# Antibody Fv variants against a bacterial CGGC domain protein

The target is a bacterial CGGC domain-containing protein, possibly a single domain of it. The site is largely helical, with adjoining loops and a little strand.

Target sequence: MIDLNSKDYVVIVQCHIVKERCPGYNCEKAFHERTGGFAAYSRDKAYRTLNLTCGGCCGRALHRKLSNLTRRIKKQEGIDKSRIVVQLSSCITKDNFHAPPCPHLEYLKTLIARLGLDVREDTHISETSEKRRKAGLYSTNKDIE

Starting Fv: VH: QVQLQESGPGLVKPSETLSLTCTVSGFSHISYGDHWVRQAPGKGLEWLGVIDDEGLPYYNTPFTSRLTISVDTSKNQFSLKLSSVTAADTAVYYCAREDSPVDVHWGQGTLVTVSS VL: EIVLTQSPDFQSVTPKEKVTITCRASQSVRWALHWYQQKPDQSPKLLIKHASKLVSGIPSRFSGSGSGTDFTLTINSLEAEDAATYYCQQIWGYRDTFGQGTKLEIK

Every effect described here rests on a computed assessment of a modelled interface, so neither structures nor outcomes are measured. Numbering runs sequentially along each chain, and binder residues are marked heavy or light. Each trial is compared with the baseline, the best design so far.

## Trial 1: light isoleucine 91 to serine and glycine 93 to leucine

Light Ile91 rests against target Thr110 and Arg114, while the backbone of light Gly93 hydrogen bonds to target Ala113 and Arg114. Predicted affinity decreases sharply. The variant cannot be placed reliably on the target. Lost packing or crowding by leucine could be responsible, but the effects are not separable.

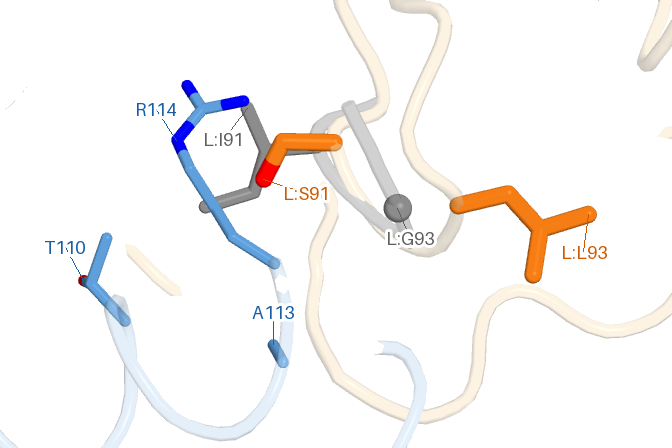
Light isoleucine 91 to serine and glycine 93 to leucine on the baseline pose, with old side chains gray, new ones orange, and target Thr110, Ala113 and Arg114 blue. Only one of the repeated predictions is pictured each time, with dashes for its possible hydrogen bonds; the description keeps to bonds found in a majority of the models.

## Trial 2: light histidine 50 to lysine

Light His50 hydrogen bonds to target Glu106 and Thr110 and lies against target Lys109. The replacement is expected to reduce affinity greatly, and no dependable binding geometry emerges. A flexible lysine probably cannot reproduce the ring's compact contacts, and target Lys109 may repel it.

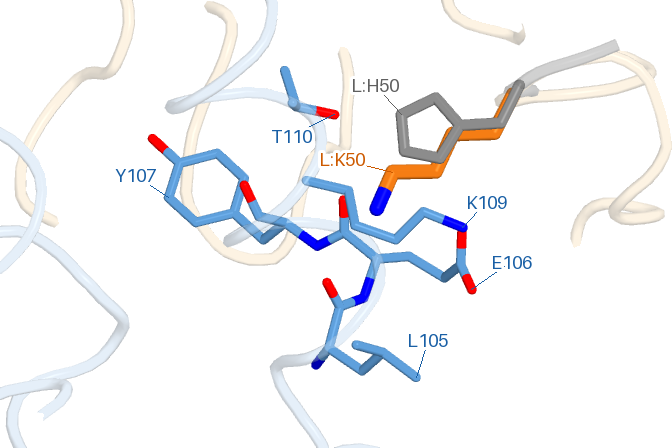
Light histidine 50 to lysine on the baseline pose, with target Glu106, Lys109 and Thr110.

## Trial 3: heavy aspartate 53 to serine

Heavy Asp53 hydrogen bonds to target His63. Predicted affinity is about the same, so aspartate stays. Serine makes a backbone hydrogen bond to target Arg60 instead, suggesting that the original bond is dispensable.

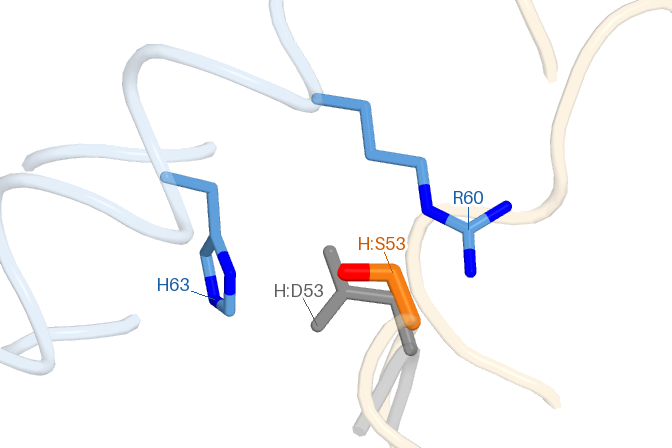
Heavy aspartate 53 to serine, with target Arg60 and His63.

## Trial 4: light aspartate 96 to glutamate

Light Asp96 forms a salt bridge with target Arg114. A large decrease in predicted affinity follows the replacement, and the arrangement of the complex becomes uncertain. Since the charge is preserved, the extra methylene probably disturbs a closely fitted pairing.

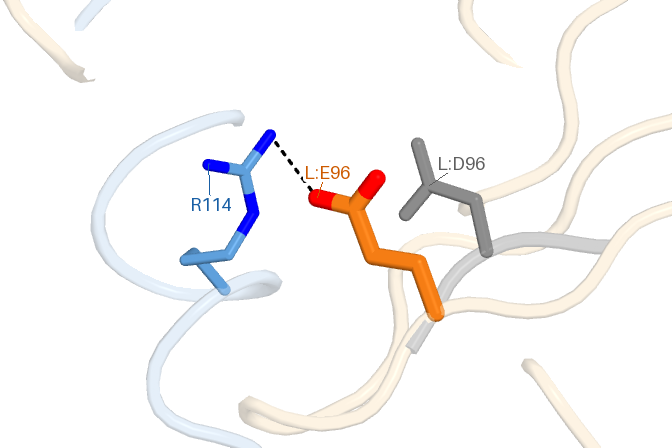
Light aspartate 96 to glutamate, with target Arg114.

## Trial 5: light arginine 30 to tyrosine

Light Arg30 makes a salt bridge with target Asp118. With tyrosine, predicted affinity decreases steeply. The model is too uncertain to assign new contacts, but a neutral ring cannot keep the bridge and may fit poorly here.

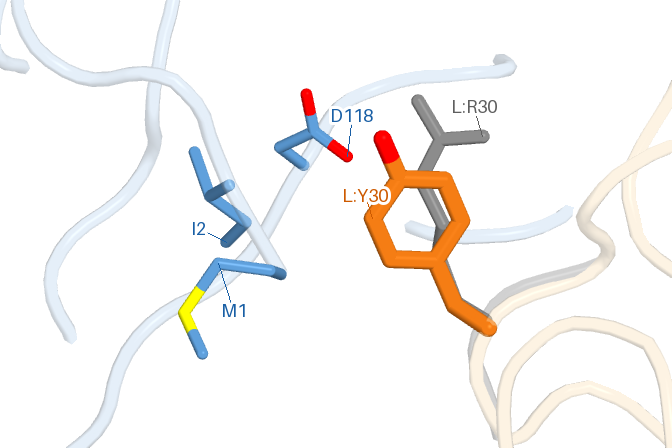
Light arginine 30 to tyrosine on the baseline pose, with target Met1, Ile2 and Asp118.

## Trial 6: heavy aspartate 52 to asparagine

Heavy Asp52 has no consistent contact with the target. This replacement is expected to enhance affinity and enters the baseline. Asparagine also lacks a regular partner, and heavy Asp53 loses its hydrogen bond to target His63. The contacts do not explain the gain.

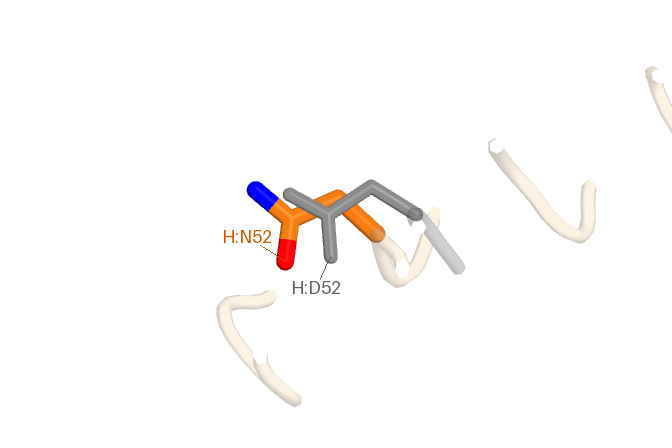
Heavy aspartate 52 to asparagine, with no target residue near enough to show.

## Trial 7: light arginine 30 to proline

Light Arg30 still pairs with target Asp118. Proline is expected to reduce affinity severely, leaving no trustworthy placement of the binder. It removes the charge and may also distort the loop backbone.

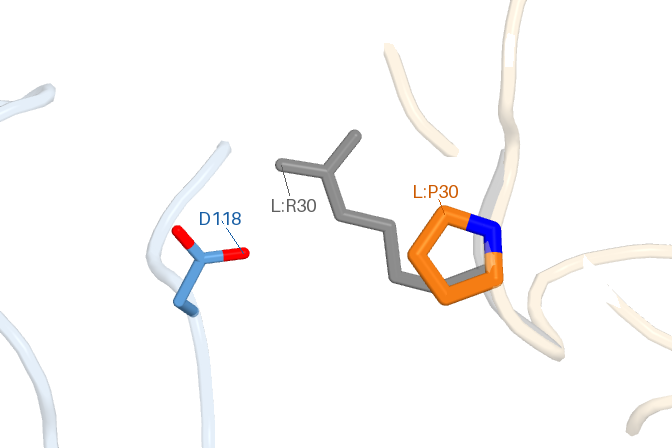
Light arginine 30 to proline on the baseline pose, with target Asp118.

## Trial 8: light glycine 93 to alanine

Light Gly93 bonds through its backbone to target Ala113 and Arg114. Predicted affinity holds steady, and glycine is retained. Alanine keeps only the first bond, but light Tyr94 gains a backbone hydrogen bond with target Arg114, which may compensate.

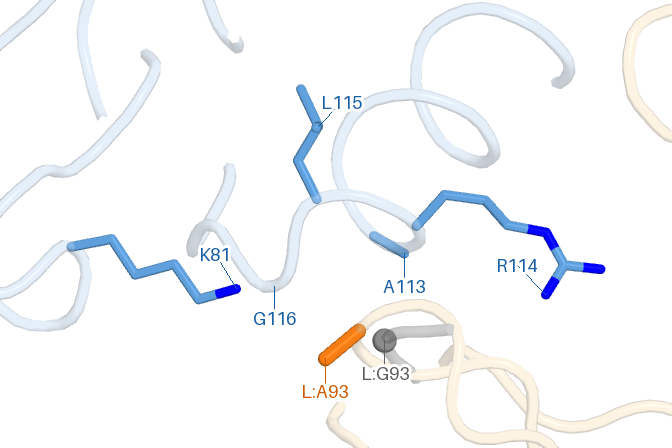
Light glycine 93 to alanine, with target Ala113, Arg114 and Gly116.

## Trial 9: heavy tyrosine 32 to isoleucine

In the current baseline, heavy Tyr32 leans on target Leu111. Predicted affinity increases, and isoleucine is carried forward. It touches target Tyr107, Thr110 and Leu111, so a compact, branched hydrophobic group seems to fit this helix face better than the long aromatic one.

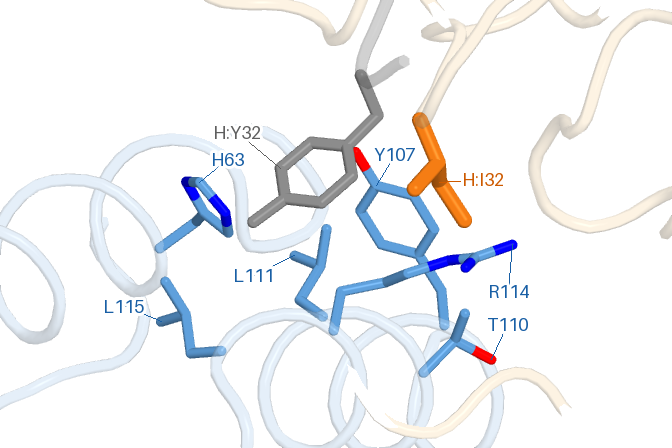
Heavy tyrosine 32 to isoleucine, with target Tyr107, Thr110 and Leu111.

## Trial 10: light alanine 32 to isoleucine and glycine 93 to proline

Light Ala32 only grazes target Ala113, while light Gly93 makes backbone hydrogen bonds to target Ala113 and Arg114. Together the replacements are expected to reduce affinity greatly.

Light Ile32 now sits against target Ala113 and light Pro93 against target Gly116, but both backbone bonds vanish. Light Trp31 loses contact with target Ala113, as does heavy Ile32 with target Thr110, although heavy Glu54 gains bonds to target Ser67 and Arg71. Proline's missing amide hydrogen and isoleucine's bulk are both plausible causes, and neither is tested alone.

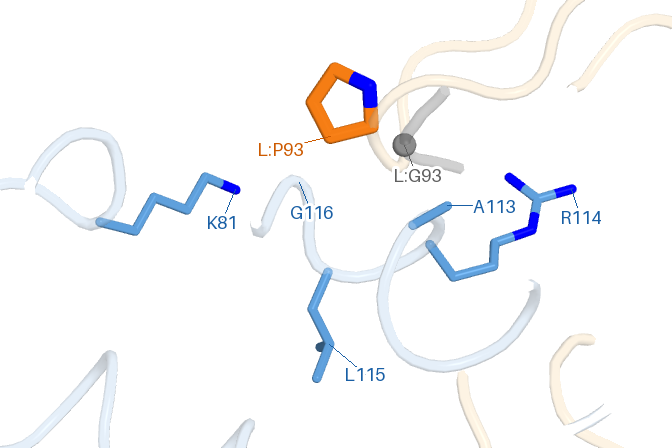
Light glycine 93 to proline, with target Ala113, Arg114 and Gly116.

## Trial 11: light arginine 30 to aspartate

The partner of light Arg30 remains target Asp118. Predicted affinity decreases. Two negative side chains now sit close together, probably turning attraction into repulsion.

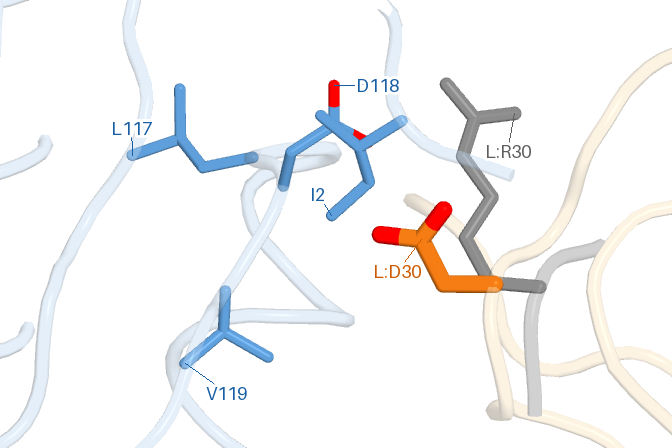
Light arginine 30 to aspartate, with target Leu117, Asp118 and Val119.

## Trial 12: heavy aspartate 53 to leucine and leucine 56 to glutamate

Heavy Asp53 now has a salt bridge and a backbone hydrogen bond to target Arg60, while heavy Leu56 makes no lasting target contact. The pair is expected to enhance affinity, and both join the baseline.

Heavy Leu53 keeps the backbone bond and settles against target Arg60 and His63. Heavy Glu56 forms a salt bridge with target Arg71. The packing, the new charge pair or both may account for the gain.

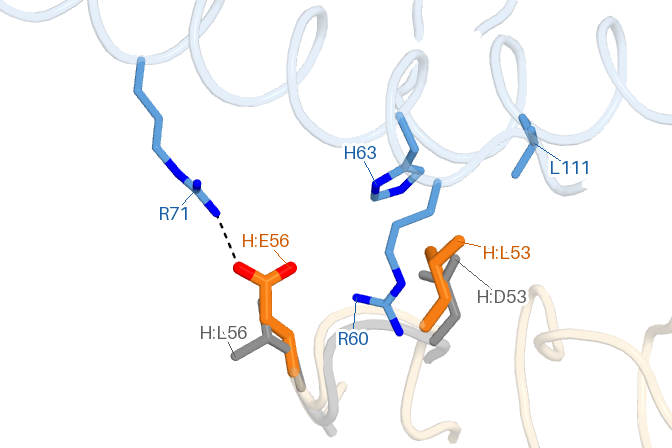
Heavy aspartate 53 to leucine and leucine 56 to glutamate, with target Arg60, His63 and Arg71.

## Trial 13: light arginine 30 to asparagine

Light Arg30 bridges to target Asp118 in this baseline too. With asparagine, predicted affinity decreases. A hydrogen bond replaces the bridge, and heavy Glu56 loses target Arg71, though light His50 and light Trp92 gain some packing.

All four replacements tried here remove the positive charge, which suggests that it matters. Tyrosine and proline may fare worst because their shapes add a further cost.

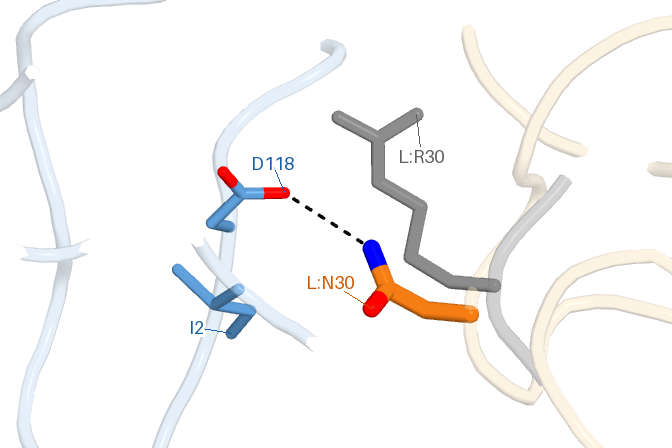
Light arginine 30 to asparagine, with target Ile2 and Asp118.

## Trial 14: heavy leucine 53 to phenylalanine

Heavy Leu53 lies against target Arg60 and His63, with a backbone bond to the former. Little changes in predicted affinity, and leucine stays. Phenylalanine keeps the packing but loses the bond. New hydrogen bonds from heavy Ser31 to target Arg60 and heavy Glu54 to target His63 may offset that loss.

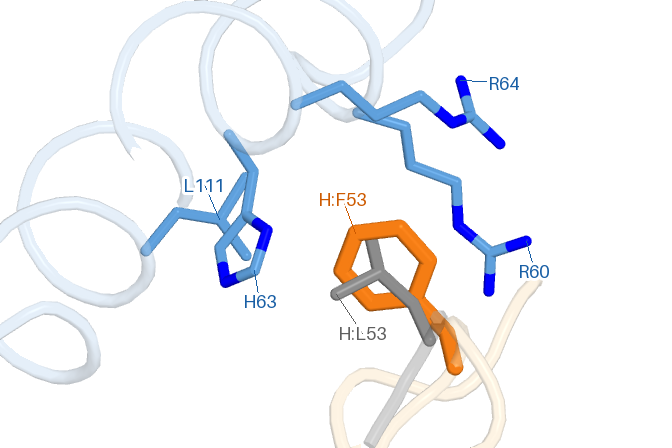
Heavy leucine 53 to phenylalanine, with target Arg60, His63 and Arg64.

## Trial 15: light glycine 93 to glutamate

The backbone of light Gly93 still engages target Ala113 and Arg114. Predicted affinity is essentially unchanged, so the baseline stands.

Glutamate keeps only the bond to target Ala113, while adding a salt bridge with target Lys81 and contact with target Gly116. Heavy Glu54 gains contacts with target His63 and Arg64, but heavy Glu56 loses target Arg71. Gains and losses appear to cancel.

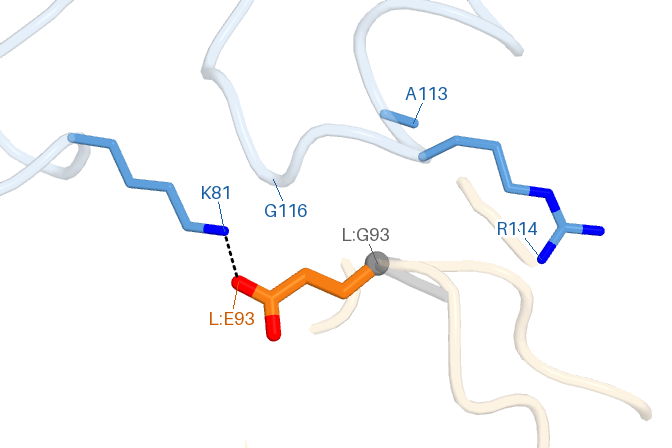
Light glycine 93 to glutamate, with target Lys81, Ala113, Arg114 and Gly116.

## The final design and what the predictions favor

The best design comes from trial 12, with predicted affinity far above the start. Its replacements are all in the heavy chain: tyrosine 32 to isoleucine, aspartate 52 to asparagine, aspartate 53 to leucine and leucine 56 to glutamate.

Final Fv: VH: QVQLQESGPGLVKPSETLSLTCTVSGFSHISIGDHWVRQAPGKGLEWLGVINLEGEPYYNTPFTSRLTISVDTSKNQFSLKLSSVTAADTAVYYCAREDSPVDVHWGQGTLVTVSS VL: EIVLTQSPDFQSVTPKEKVTITCRASQSVRWALHWYQQKPDQSPKLLIKHASKLVSGIPSRFSGSGSGTDFTLTINSLEAEDAATYYCQQIWGYRDTFGQGTKLEIK

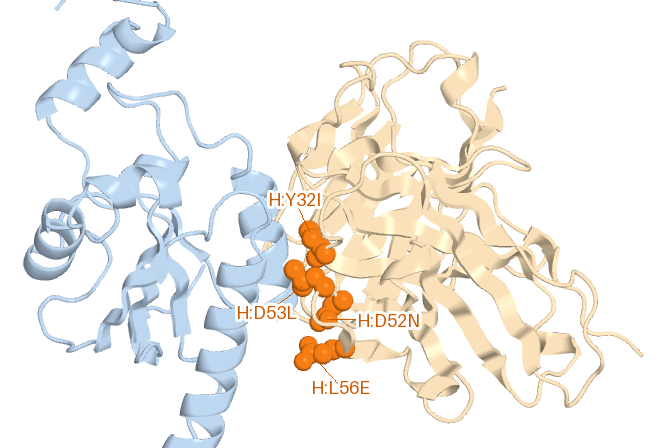
The final complex, with the target pale blue, the binder pale orange and side chains that differ from the start as orange spheres.

The modelled interface surrounds target Arg114 with salt bridges from light Asp96 and heavy Glu98, and with packing from light Ile91 and light Tyr94. Light Trp31 and light Trp92 cover the area around target Ala113. The predictions favor keeping the short acid at light 96, arginine at light 30 opposite target Asp118, and histidine at light 50 against target Glu106 and Thr110.

In the heavy chain, they favor a branched hydrophobic residue at 32 and asparagine at 52. They also favor leucine or phenylalanine at 53, against target Arg60 and His63, in combination with glutamate at 56 near target Arg71.

Light 93 accepts glycine, alanine or glutamate, each preserving the backbone bond to target Ala113. The predictions argue against both light-chain double replacements, against removing the charge at light 30, and against seemingly mild swaps to lysine at light 50 or glutamate at light 96.